# Fitting a minibinder to a bacterial HhH-GPD protein

A tyrosine sits on a helix of the target, between an extended, largely hydrophobic loop and the strand that begins the chain. The target is a bacterial HhH-GPD domain-containing protein, possibly shown here as a single domain, and the binder is a 66-residue miniprotein.

Target sequence: MQIEWKVDSNDIRKIKDFIDQLKNNPFVQDREKRNLGGNCFEITKENVWRVLVGCLLTTQQRSGPESNVSRLLQTNPFLLSYETCRSEHDVEGFSLKTLSDFGGIRRTNSIAKEINANLSRLEKGLWTDLLTRLKQLDKNTSPDLEREAADFIDNRLQGFGPKQSRNFLQWLGLTRYEIPIDSRITKWLNKFGFPLVLSAGALGDKNYYQFVSDGIQQLCSASDIYPCILDAAIFASFDGDSWTTDNVGY

Starting binder: PTTITFTPRADEVIITIDLDLRGYPTLEERAEATLRAAKAALDAAEEIERELGLDVTIIVQGRRAR

In silico complex, binder last:
Amino acid sequence: MQIEWKVDSNDIRKIKDFIDQLKNNPFVQDREKRNLGGNCFEITKENVWRVLVGCLLTTQQRSGPESNVSRLLQTNPFLLSYETCRSEHDVEGFSLKTLSDFGGIRRTNSIAKEINANLSRLEKGLWTDLLTRLKQLDKNTSPDLEREAADFIDNRLQGFGPKQSRNFLQWLGLTRYEIPIDSRITKWLNKFGFPLVLSAGALGDKNYYQFVSDGIQQLCSASDIYPCILDAAIFASFDGDSWTTDNVGY
Amino acid sequence: PTTITFTPRADEVIITIDLDLRGYPTLEERAEATLRAAKAALDAAEEIERELGLDVTIIVQGRRAR
């Protein structure tokens, strides 16, 4: 099942001009290096866990470079690292206290529960299946393989719907075609001329999400642009934050 | 009026949604109307794929509010 978007030469010119305008933006350049130029992250339990926790922290709250989420993620050592969390007797309680003491983090009770539940699943055998799939994707990605990996994440990790499952994979540098679709992308597509008038609220529905993603991939394919680059450019165009090479790796 | 057309071909079905959004004054109302139409087409497409084993392409056409 697919949407048909009849992309014409005017559409192609508009999107290429948009990308060209943003090609020197540090956020866009980091996305290109990470997702097109090779994996910047070694696929290890520590790195994967940090990204997993990062996805939980960015759900329904601000995550720009000056945000409390960004400050927490930049702690050294990371306050909620894999090694730290796995050594705790009461991971949920520890996580809740750590988030509350840090301050300015919303949804701390939910995030702490999700951390505990996901750590338990990972330690009970999910690590092997997850790492195997991530390493396979790292070597040989395609639109279908990326979607299958996103479905795997969605089905097995708590707090991971269609968007955050793709955010997880994109953050690790593992995807080119399947992107995390949010309200900024839907607003951009509506202005650009996507065949449907989009609602960000409907993207929780997996079939609708995949339908929209297929349309994005049609536009990008016709224009010789990777969806991951369009995602970064749209993000940069809406974000008033000052991105630098020191803070774009997030 | 809004119409949904099914065009069968050798190994696929084309579902065409012809939307008339001129009666919806706000962006929110237009988005809801298109979501309802998209979900109806997606549900039909899933049933066709399951019951008939045919691929489905959905084409959205229509008149947006000015």
């Amino acid at each position: 099942m697919q949407i048909e978007w009849k992309v014409d030469s005017n559409d192609i010119r508009k999107i290429k001009d948009f990308i060209d305008q943003l090609k020197n933006n540090p956020f866009v350049q980091d996305r290109e290096k990470r997702n097109l130029g090779g994996n910047c992250f070694e696929i290890t339990k520590e790195n994967v866990w940090r990204v997993l926790v990062g996805c939980l922290l960015t759900t329904q709250q601000r995550s720009g470079p000056e945000s409390n989420v960004s400050r927490l993620l930049q702690t050294n050592p990371f306050l909620l690292s894999y090694e730290t969390c796995r050594s705790e007797h009461d991971v949920e309680g520890f996580s809740l206290k750590t988030l509350s003491d840090f301050g300015g983090i919303r949804r701390t009770n939910s995030i702490a529960k999700e951390i505990n539940a996901n750590l338990s699943r990972l330690e009970k055998g999910l690590w092997t299946d997850l790492l195997t799939r991530l390493k396979q994707l790292d070597k040989n990605t395609s639109p279908d393989l990326e979607r299958e990996a996103a479905d795997f994440i969605d089905n097995r990790l708590q707090g991971f719907g269609p968007k955050q499952s793709r955010n997880f994979l994109q953050w690790l540098g593992l995807t080119r075609y399947e992107i995390p679709i949010d309200s900024r992308i839907t607003k951009w597509l509506n202005k650009f001329g996507f065949p449907l008038v989009l609602s960000a609220g409907a993207l929780g529905d997996k079939n609708y999400y995949q339908f929209v993603s297929d349309g994005i991939q049609q536009l990008c394919s016709a224009s010789d642009i990777y969806p991951c680059i369009l995602d970064a450019a749209i993000f940069a165009s809406f974000d008033g934050d000052s991105w630098t090479t020191d803070n774009v790796g997030y | 009026p809004t119409t949904i057309t099914f065009t069968p071909r050798a190994d696929e079905v084309i579902i065409t949604i012809d939307l008339d959004l001129r009666g919806y004054p706000t962006l929110e109302e237009r988005a809801e109307a298109t979501l309802r139409a998209a979900k109806a087409a997606l549900d039909a497409a899933e049933e066709i794929e399951r019951e008939l084993g045919l691929d489905v392409t959905i084409i959205v056409q229509g008149r947006r509010a000015r």

Every structure here is computed, and every change in binding is a prediction from the modelled interface, not a measurement.

That tyrosine is Y208. At the start, the binder's first helix lies across it and reaches the target's V197, A202, D205, F211 and M1. The binder's third strand pairs with the target's Q2 and E4 through backbone hydrogen bonds. Each step makes one mutation in the reference, meaning the best design so far.

## The target's loop and the paired strands

Judge T34S, in the binder's helix: does predicted binding drop? No, it climbs. T34 lies against the target's V197 and hydrogen-bonds to its backbone. Serine keeps both interactions and also touches L196. Along the strand, binder V60 gains a backbone hydrogen bond with target E4 and binder Q61 meets target K6, while binder I58 leaves target F211. Removing threonine's methyl group may let the helix settle more comfortably against the loop while preserving the hydroxyl. T34S enters the reference.

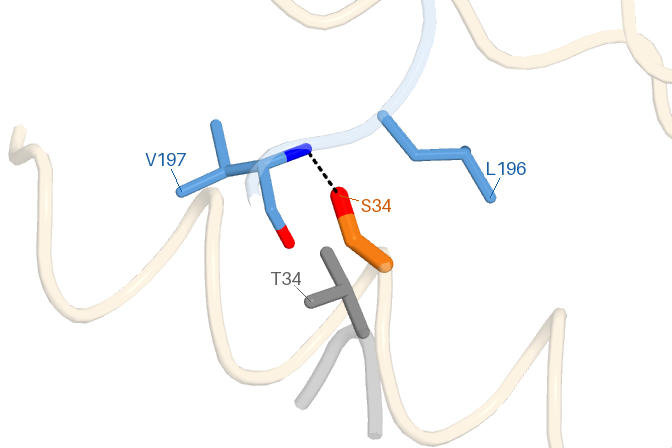
T34S beside the target's L196 and V197, with the old side chain in gray, the new one in orange and target residues in blue. The close-ups each come from a single predicted structure, whose polar contacts are dashed; the text counts only contacts that most of the models share.

Is predicted binding lower or higher after V56N, in the binder's third strand? Lower. Asparagine retains valine's backbone hydrogen bond with the target's Q2, but the new bond between binder V60 and target E4 disappears. Binder E49 also stops resting on target M1, and binder L27 leaves target V197. Valine branches at its beta carbon, a shape that favors strands, so asparagine may support the pairing less well. V56 stays.

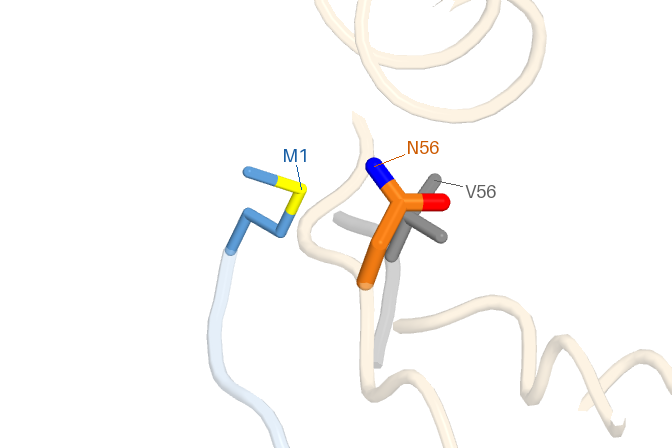
V56N near the target's M1.

Could you tell me whether L19F, in the binder's second strand, loses or gains affinity? It is predicted to gain. Leucine touches the target's L196, whereas phenylalanine reaches P195 as well. Nearby, binder L21 picks up target V197, though binder S34 gives up its side-chain contact there and binder V60 leaves L196. The helix also makes added contact with the target's A202 and D205. A flat aromatic face suits a proline ring, and the larger side chain probably covers this nonpolar stretch better. L19F joins T34S in the reference.

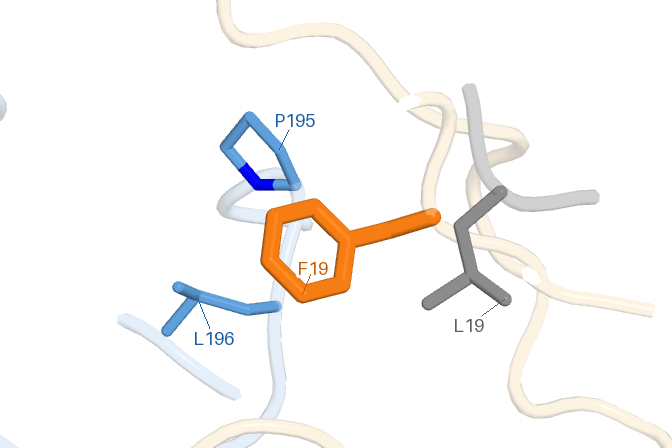
L19F with the target's P195 and L196.

## The helix across A202 and Y208

Put plainly, does L35F help or harm binding? It helps, by the prediction. Leucine at this helix position sits against the target's A202 and Y208. Phenylalanine keeps those neighbors and extends to D205. The likely advantage is a broad ring that spans the patch from the small alanine to the tyrosine. The reference now carries T34S+L19F+L35F.

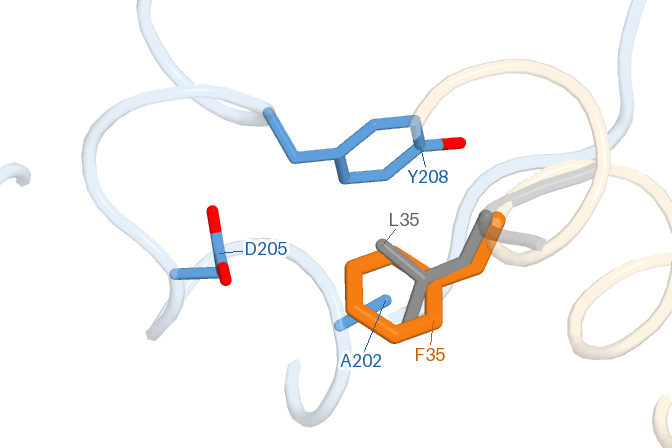
L35F among the target's A202, D205 and Y208.

Now weigh A31W, a turn earlier in the binder's helix: does modelled binding fall? Yes, it falls. Alanine touches only the target's V197, while tryptophan spreads over V197, L198, S199 and A202. The added contacts do not explain the loss. Perhaps the helix runs too close to the loop here to hold such a large ring comfortably, a reminder that touching more need not mean fitting better. A31 stays.

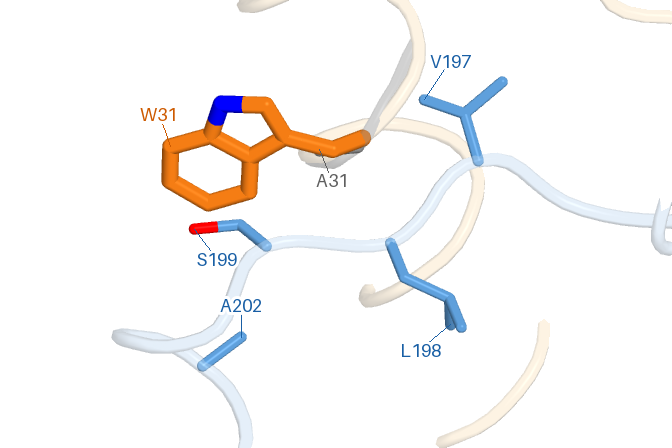
A31W alongside the target's V197, L198, S199 and A202.

Does F35H leave predicted binding weaker or stronger? Neither; it is essentially the same. Histidine covers the target's A202, D205 and Y208 as phenylalanine does, and adds a hydrogen bond to D205. In exchange, binder K39 loses its salt bridge with that aspartate. Farther off, binder R64 engages target N190 and binder I17 leaves target F211. Since phenylalanine beats leucine and histidine matches it, a flat ring seems to matter more than hydrophobicity alone. The reference keeps F35.

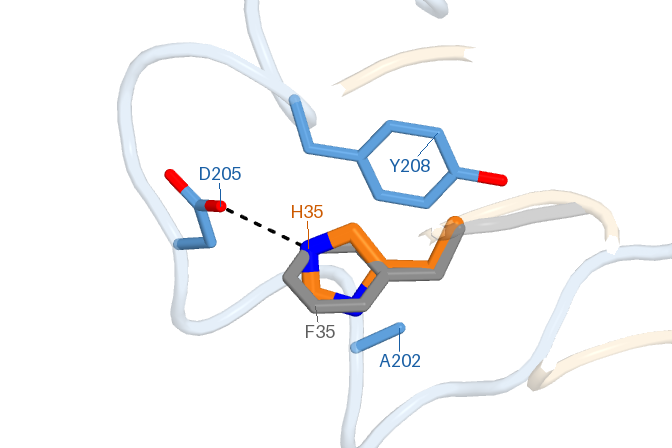
F35H with the target's A202, D205 and Y208.

## Along the binder's third strand

Would you expect V60T to lose or gain affinity? It loses, in the computed comparison. By now, V60 makes backbone hydrogen bonds with the target's E4 and K6 and nestles against W5 and F211. Threonine has nearly the same shape and keeps all of these, although binder I58 loses target I3 and binder E46 gains a hydrogen bond to target N207. The probable cost is a hydroxyl placed between aromatic side chains, with no new bond to the target to repay the water it sheds. V60 stays.

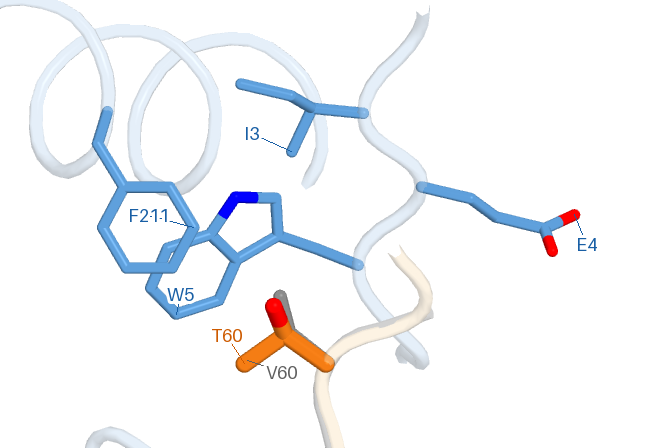
V60T near the target's I3, E4, W5 and F211.

Is T57Y a help or a hindrance to predicted binding? Neither, really. Threonine only grazes the target's Q2. Tyrosine lies over Q2 and E4 and hydrogen-bonds to E4, while binder R64 loses its bond to the backbone of target G193. Side chains alternate sides along a strand, so position 57 faces away from the hydrophobic cluster around 58 and 60. A hydrogen bond on this polar face probably does little more than replace one with water. T57 remains.

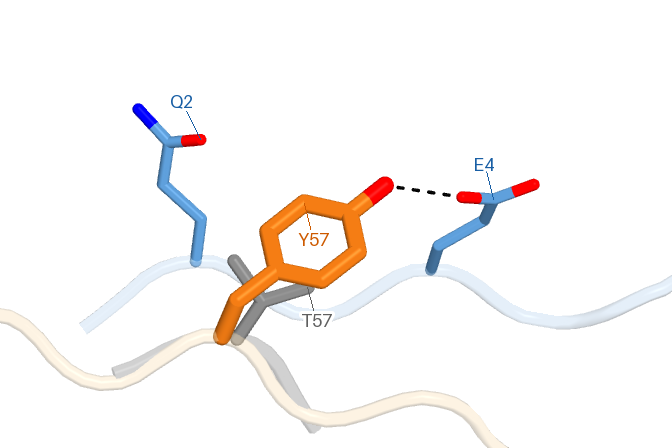
T57Y beside the target's Q2 and E4.

Consider I58L: does predicted binding drop? No, it holds steady. Isoleucine contacts the target's M1 and I3, and its backbone pairs with Q2 and E4. Leucine preserves the pairing and the I3 contact but lets go of M1, which binder V56 now touches. Binder I17 also slips off target F211. Another aliphatic side chain of the same size appears acceptable here, with no advantage, so I58 is kept.

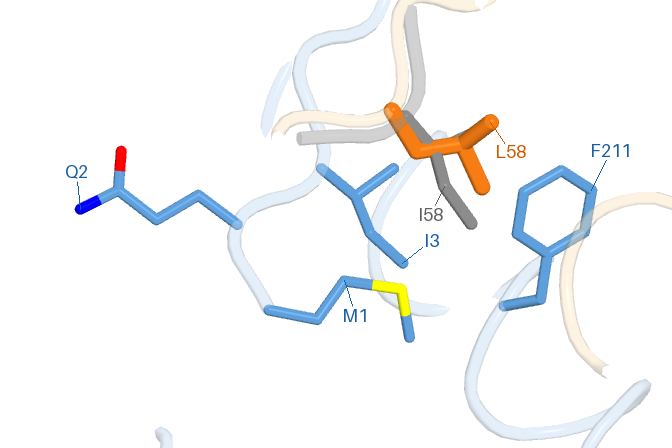
I58L with the target's M1, Q2, I3 and F211.

Is modelled binding lower or higher with V56L? Much lower. Leucine keeps the backbone hydrogen bond to the target's Q2 and adds a contact with M1, so the contacts offer no explanation. Yet polar asparagine and nonpolar leucine both do worse than valine. Each is longer and lacks the beta branch, which suggests that this strand position depends on valine's compact shape. V56 stays again.

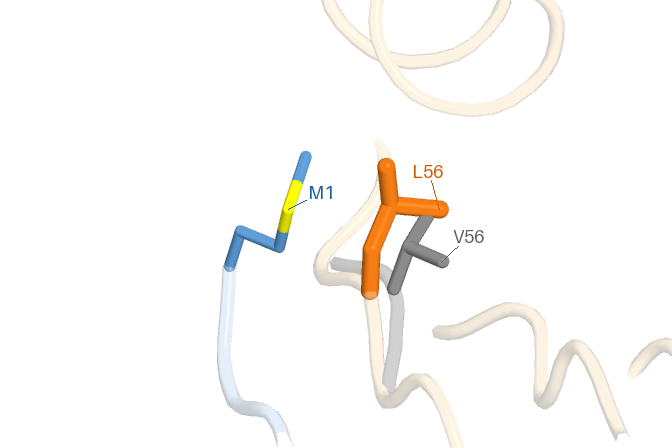
V56L next to the target's M1.

## The binder's tail and the loop side of its helix

Can you say whether R64K, in the binder's tail, loses or gains affinity? Neither gain nor loss is predicted. Arginine forms a salt bridge with the target's D11 and a hydrogen bond to the backbone of G193. Lysine gives up that hydrogen bond but pairs with both D8 and D11. Either positive side chain complements these aspartates, and rearranging such links at the rim seems to count for little. R64 remains.

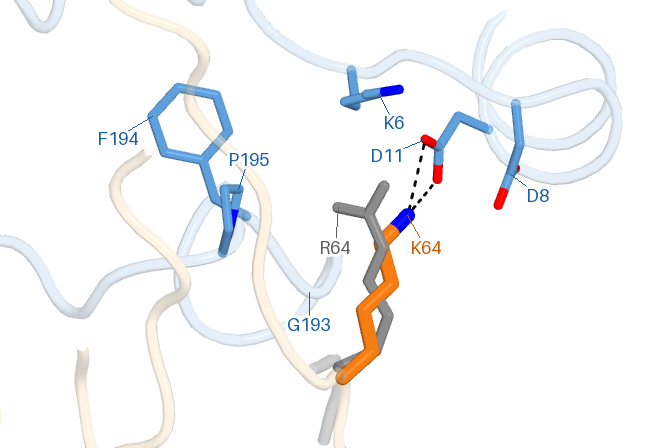
R64K near the target's K6, D8, D11, G193, F194 and P195.

In plain terms, does S34F help or harm predicted binding? It harms it greatly. Serine touches the target's L196 and hydrogen-bonds to the backbone of V197. Phenylalanine loses that bond and pushes in among L196, L198, Y208 and F211. Meanwhile, binder I17 loses target F211 and binder F19 loses target P195. The ring finds hydrophobic company, but apparently by displacing useful neighbors. With serine ahead of both threonine and phenylalanine, the site seems to favor a very small hydrogen-bonding side chain. S34 stays.

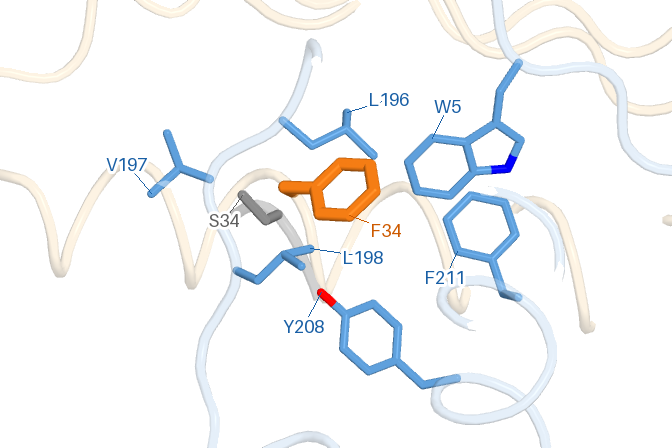
S34F amid the target's W5, L196, V197, L198, Y208 and F211.

Back on the binder's third strand, does T57F make predicted binding fall? No, it stays about level. Phenylalanine turns threonine's faint contact with the target's Q2 into a fuller one, without the bond to E4 that tyrosine makes. Neither ring changes the outcome, so covering this polar face seems to earn little. The reference retains T57.

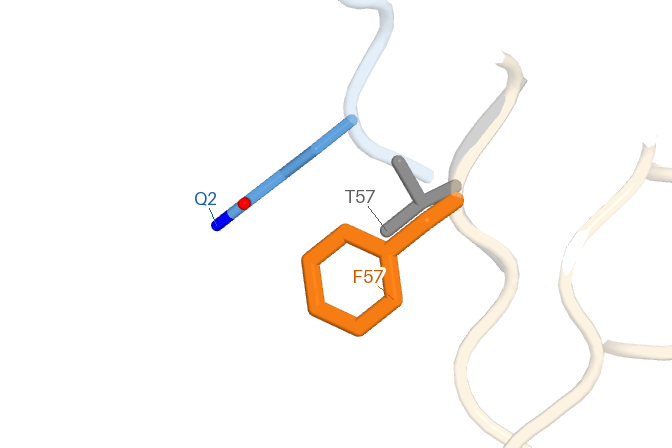
T57F beside the target's Q2.

Is binding expected to be lower or higher after R64T? Neither; it hardly moves. Threonine gives up arginine's links to the target's D11 and G193 and merely brushes P195. The neighboring binder R63 takes over, forming salt bridges with target D8 and D11, while binder R66 comes near the like-charged target K14. The arginine-rich tail seems able to rearrange, so position 64 need not supply the charge itself. R64 is kept.

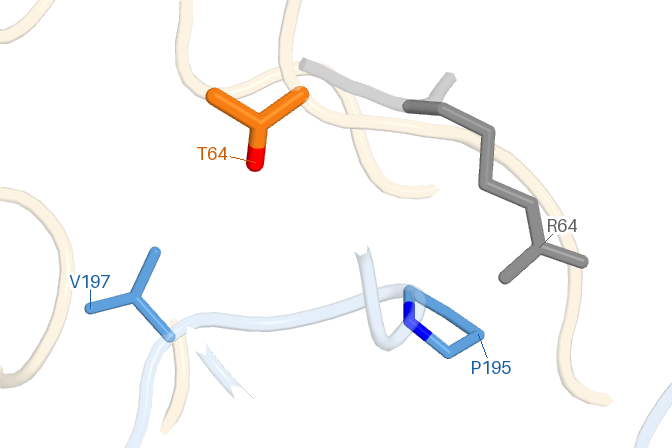
R64T with the target's P195 and V197, the old binder laid onto the new pose.

What about L27N, early in the binder's helix: is affinity lost or gained? The prediction shows neither. Leucine rests on the target's V197, which asparagine scarcely reaches. Elsewhere, binder E46 gains a hydrogen bond to target N207. Binder L21, R30 and A31 also surround V197 in the reference, which may be why leucine's contribution is dispensable. L27 remains.

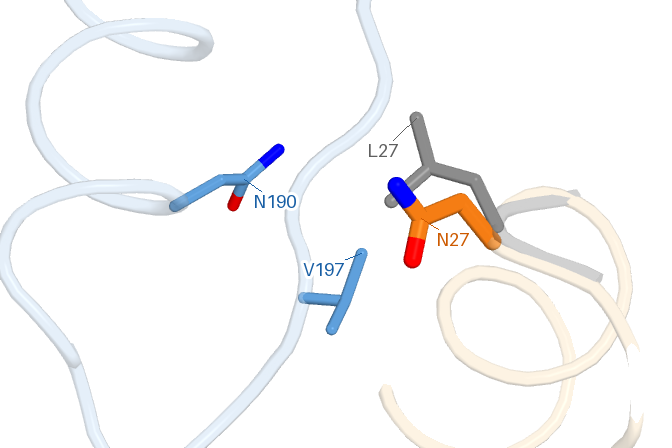
L27N with the target's N190 and V197.

## The two faces of the strand pair

Does I59F, in the binder's third strand, help or harm modelled binding? Neither, to speak of. Isoleucine leans on the target's K6, whereas phenylalanine turns toward E4, and binder T57 settles against target Q2. Like position 57, this residue faces long polar side chains, and trading one for another probably buries little extra surface. I59 stays.

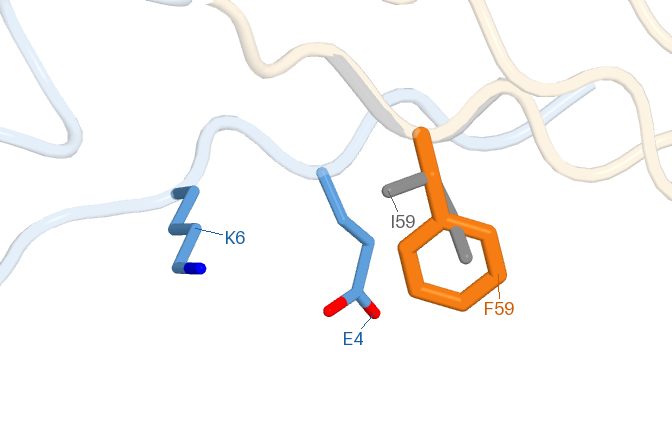
I59F near the target's E4 and K6.

Judge I58Y: does predicted binding drop? Yes, and steeply. Tyrosine keeps isoleucine's contacts with the target's M1 and I3 and its backbone bonds to Q2 and E4, and binder V60 now touches I3 too. However, binder A45 and E49 both lose M1, including the hydrogen bond from E49 to its backbone. Given that leucine is tolerated, the likely problem is a larger, polar-tipped ring that crowds M1 away from the binder's helix. I58 is retained.

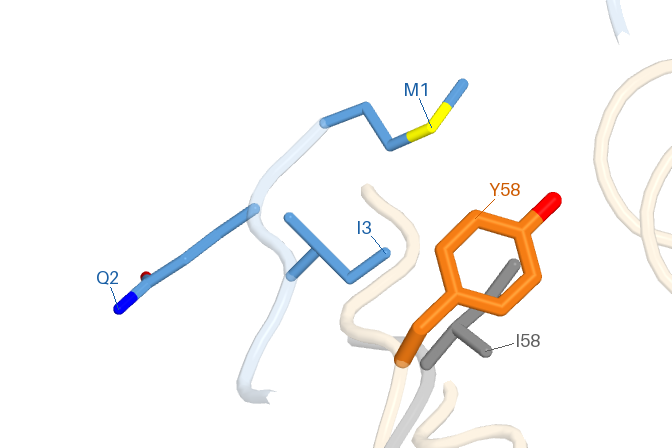
I58Y with the target's M1, Q2 and I3.

Is predicted binding lower or higher after I59L? Essentially unchanged. Like phenylalanine, leucine swaps isoleucine's contact with the target's K6 for one with E4, which binder T57 now meets as well. This face of the strand appears indifferent among the hydrophobic shapes tried. The reference keeps I59.

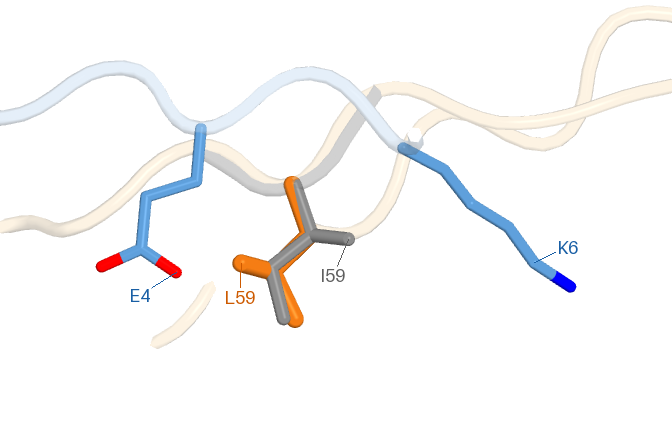
I59L near the target's E4 and K6.

## What the target favors

The best design is L19F+T34S+L35F. It is predicted to bind far better than the starting binder, and its interface is modelled with confidence.

Final binder: PTTITFTPRADEVIITIDFDLRGYPTLEERAEASFRAAKAALDAAEEIERELGLDVTIIVQGRRAR

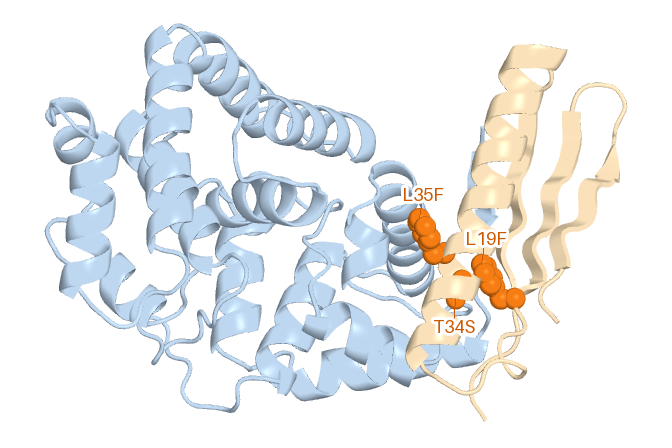
The final complex, with the target in pale blue, the binder in pale orange and the side chains that differ from the start as orange spheres.

The predictions favor a binder that covers the target's hydrophobic loop while pairing with its opening strand. On the loop side, they favor phenylalanine at binder position 19 against P195 and L196, serine at 34 bonded to the backbone of V197, and the small alanine at 31. Position 35 does best with a flat ring, phenylalanine or histidine, across the target's A202, D205 and Y208.

On the binder's third strand, they favor valine at 56, isoleucine or leucine at 58, and nonpolar valine at 60 against the target's W5 and F211. Binder positions 27, 57, 59 and 64 accept every replacement tried, without predicted benefit.

The changes to avoid are bulky rings at binder positions 31, 34 and 58, longer side chains at 56, and a hydroxyl at 60. In these models, extra contacts alone are a poor guide: each side chain also has to suit the room and the chemistry around it.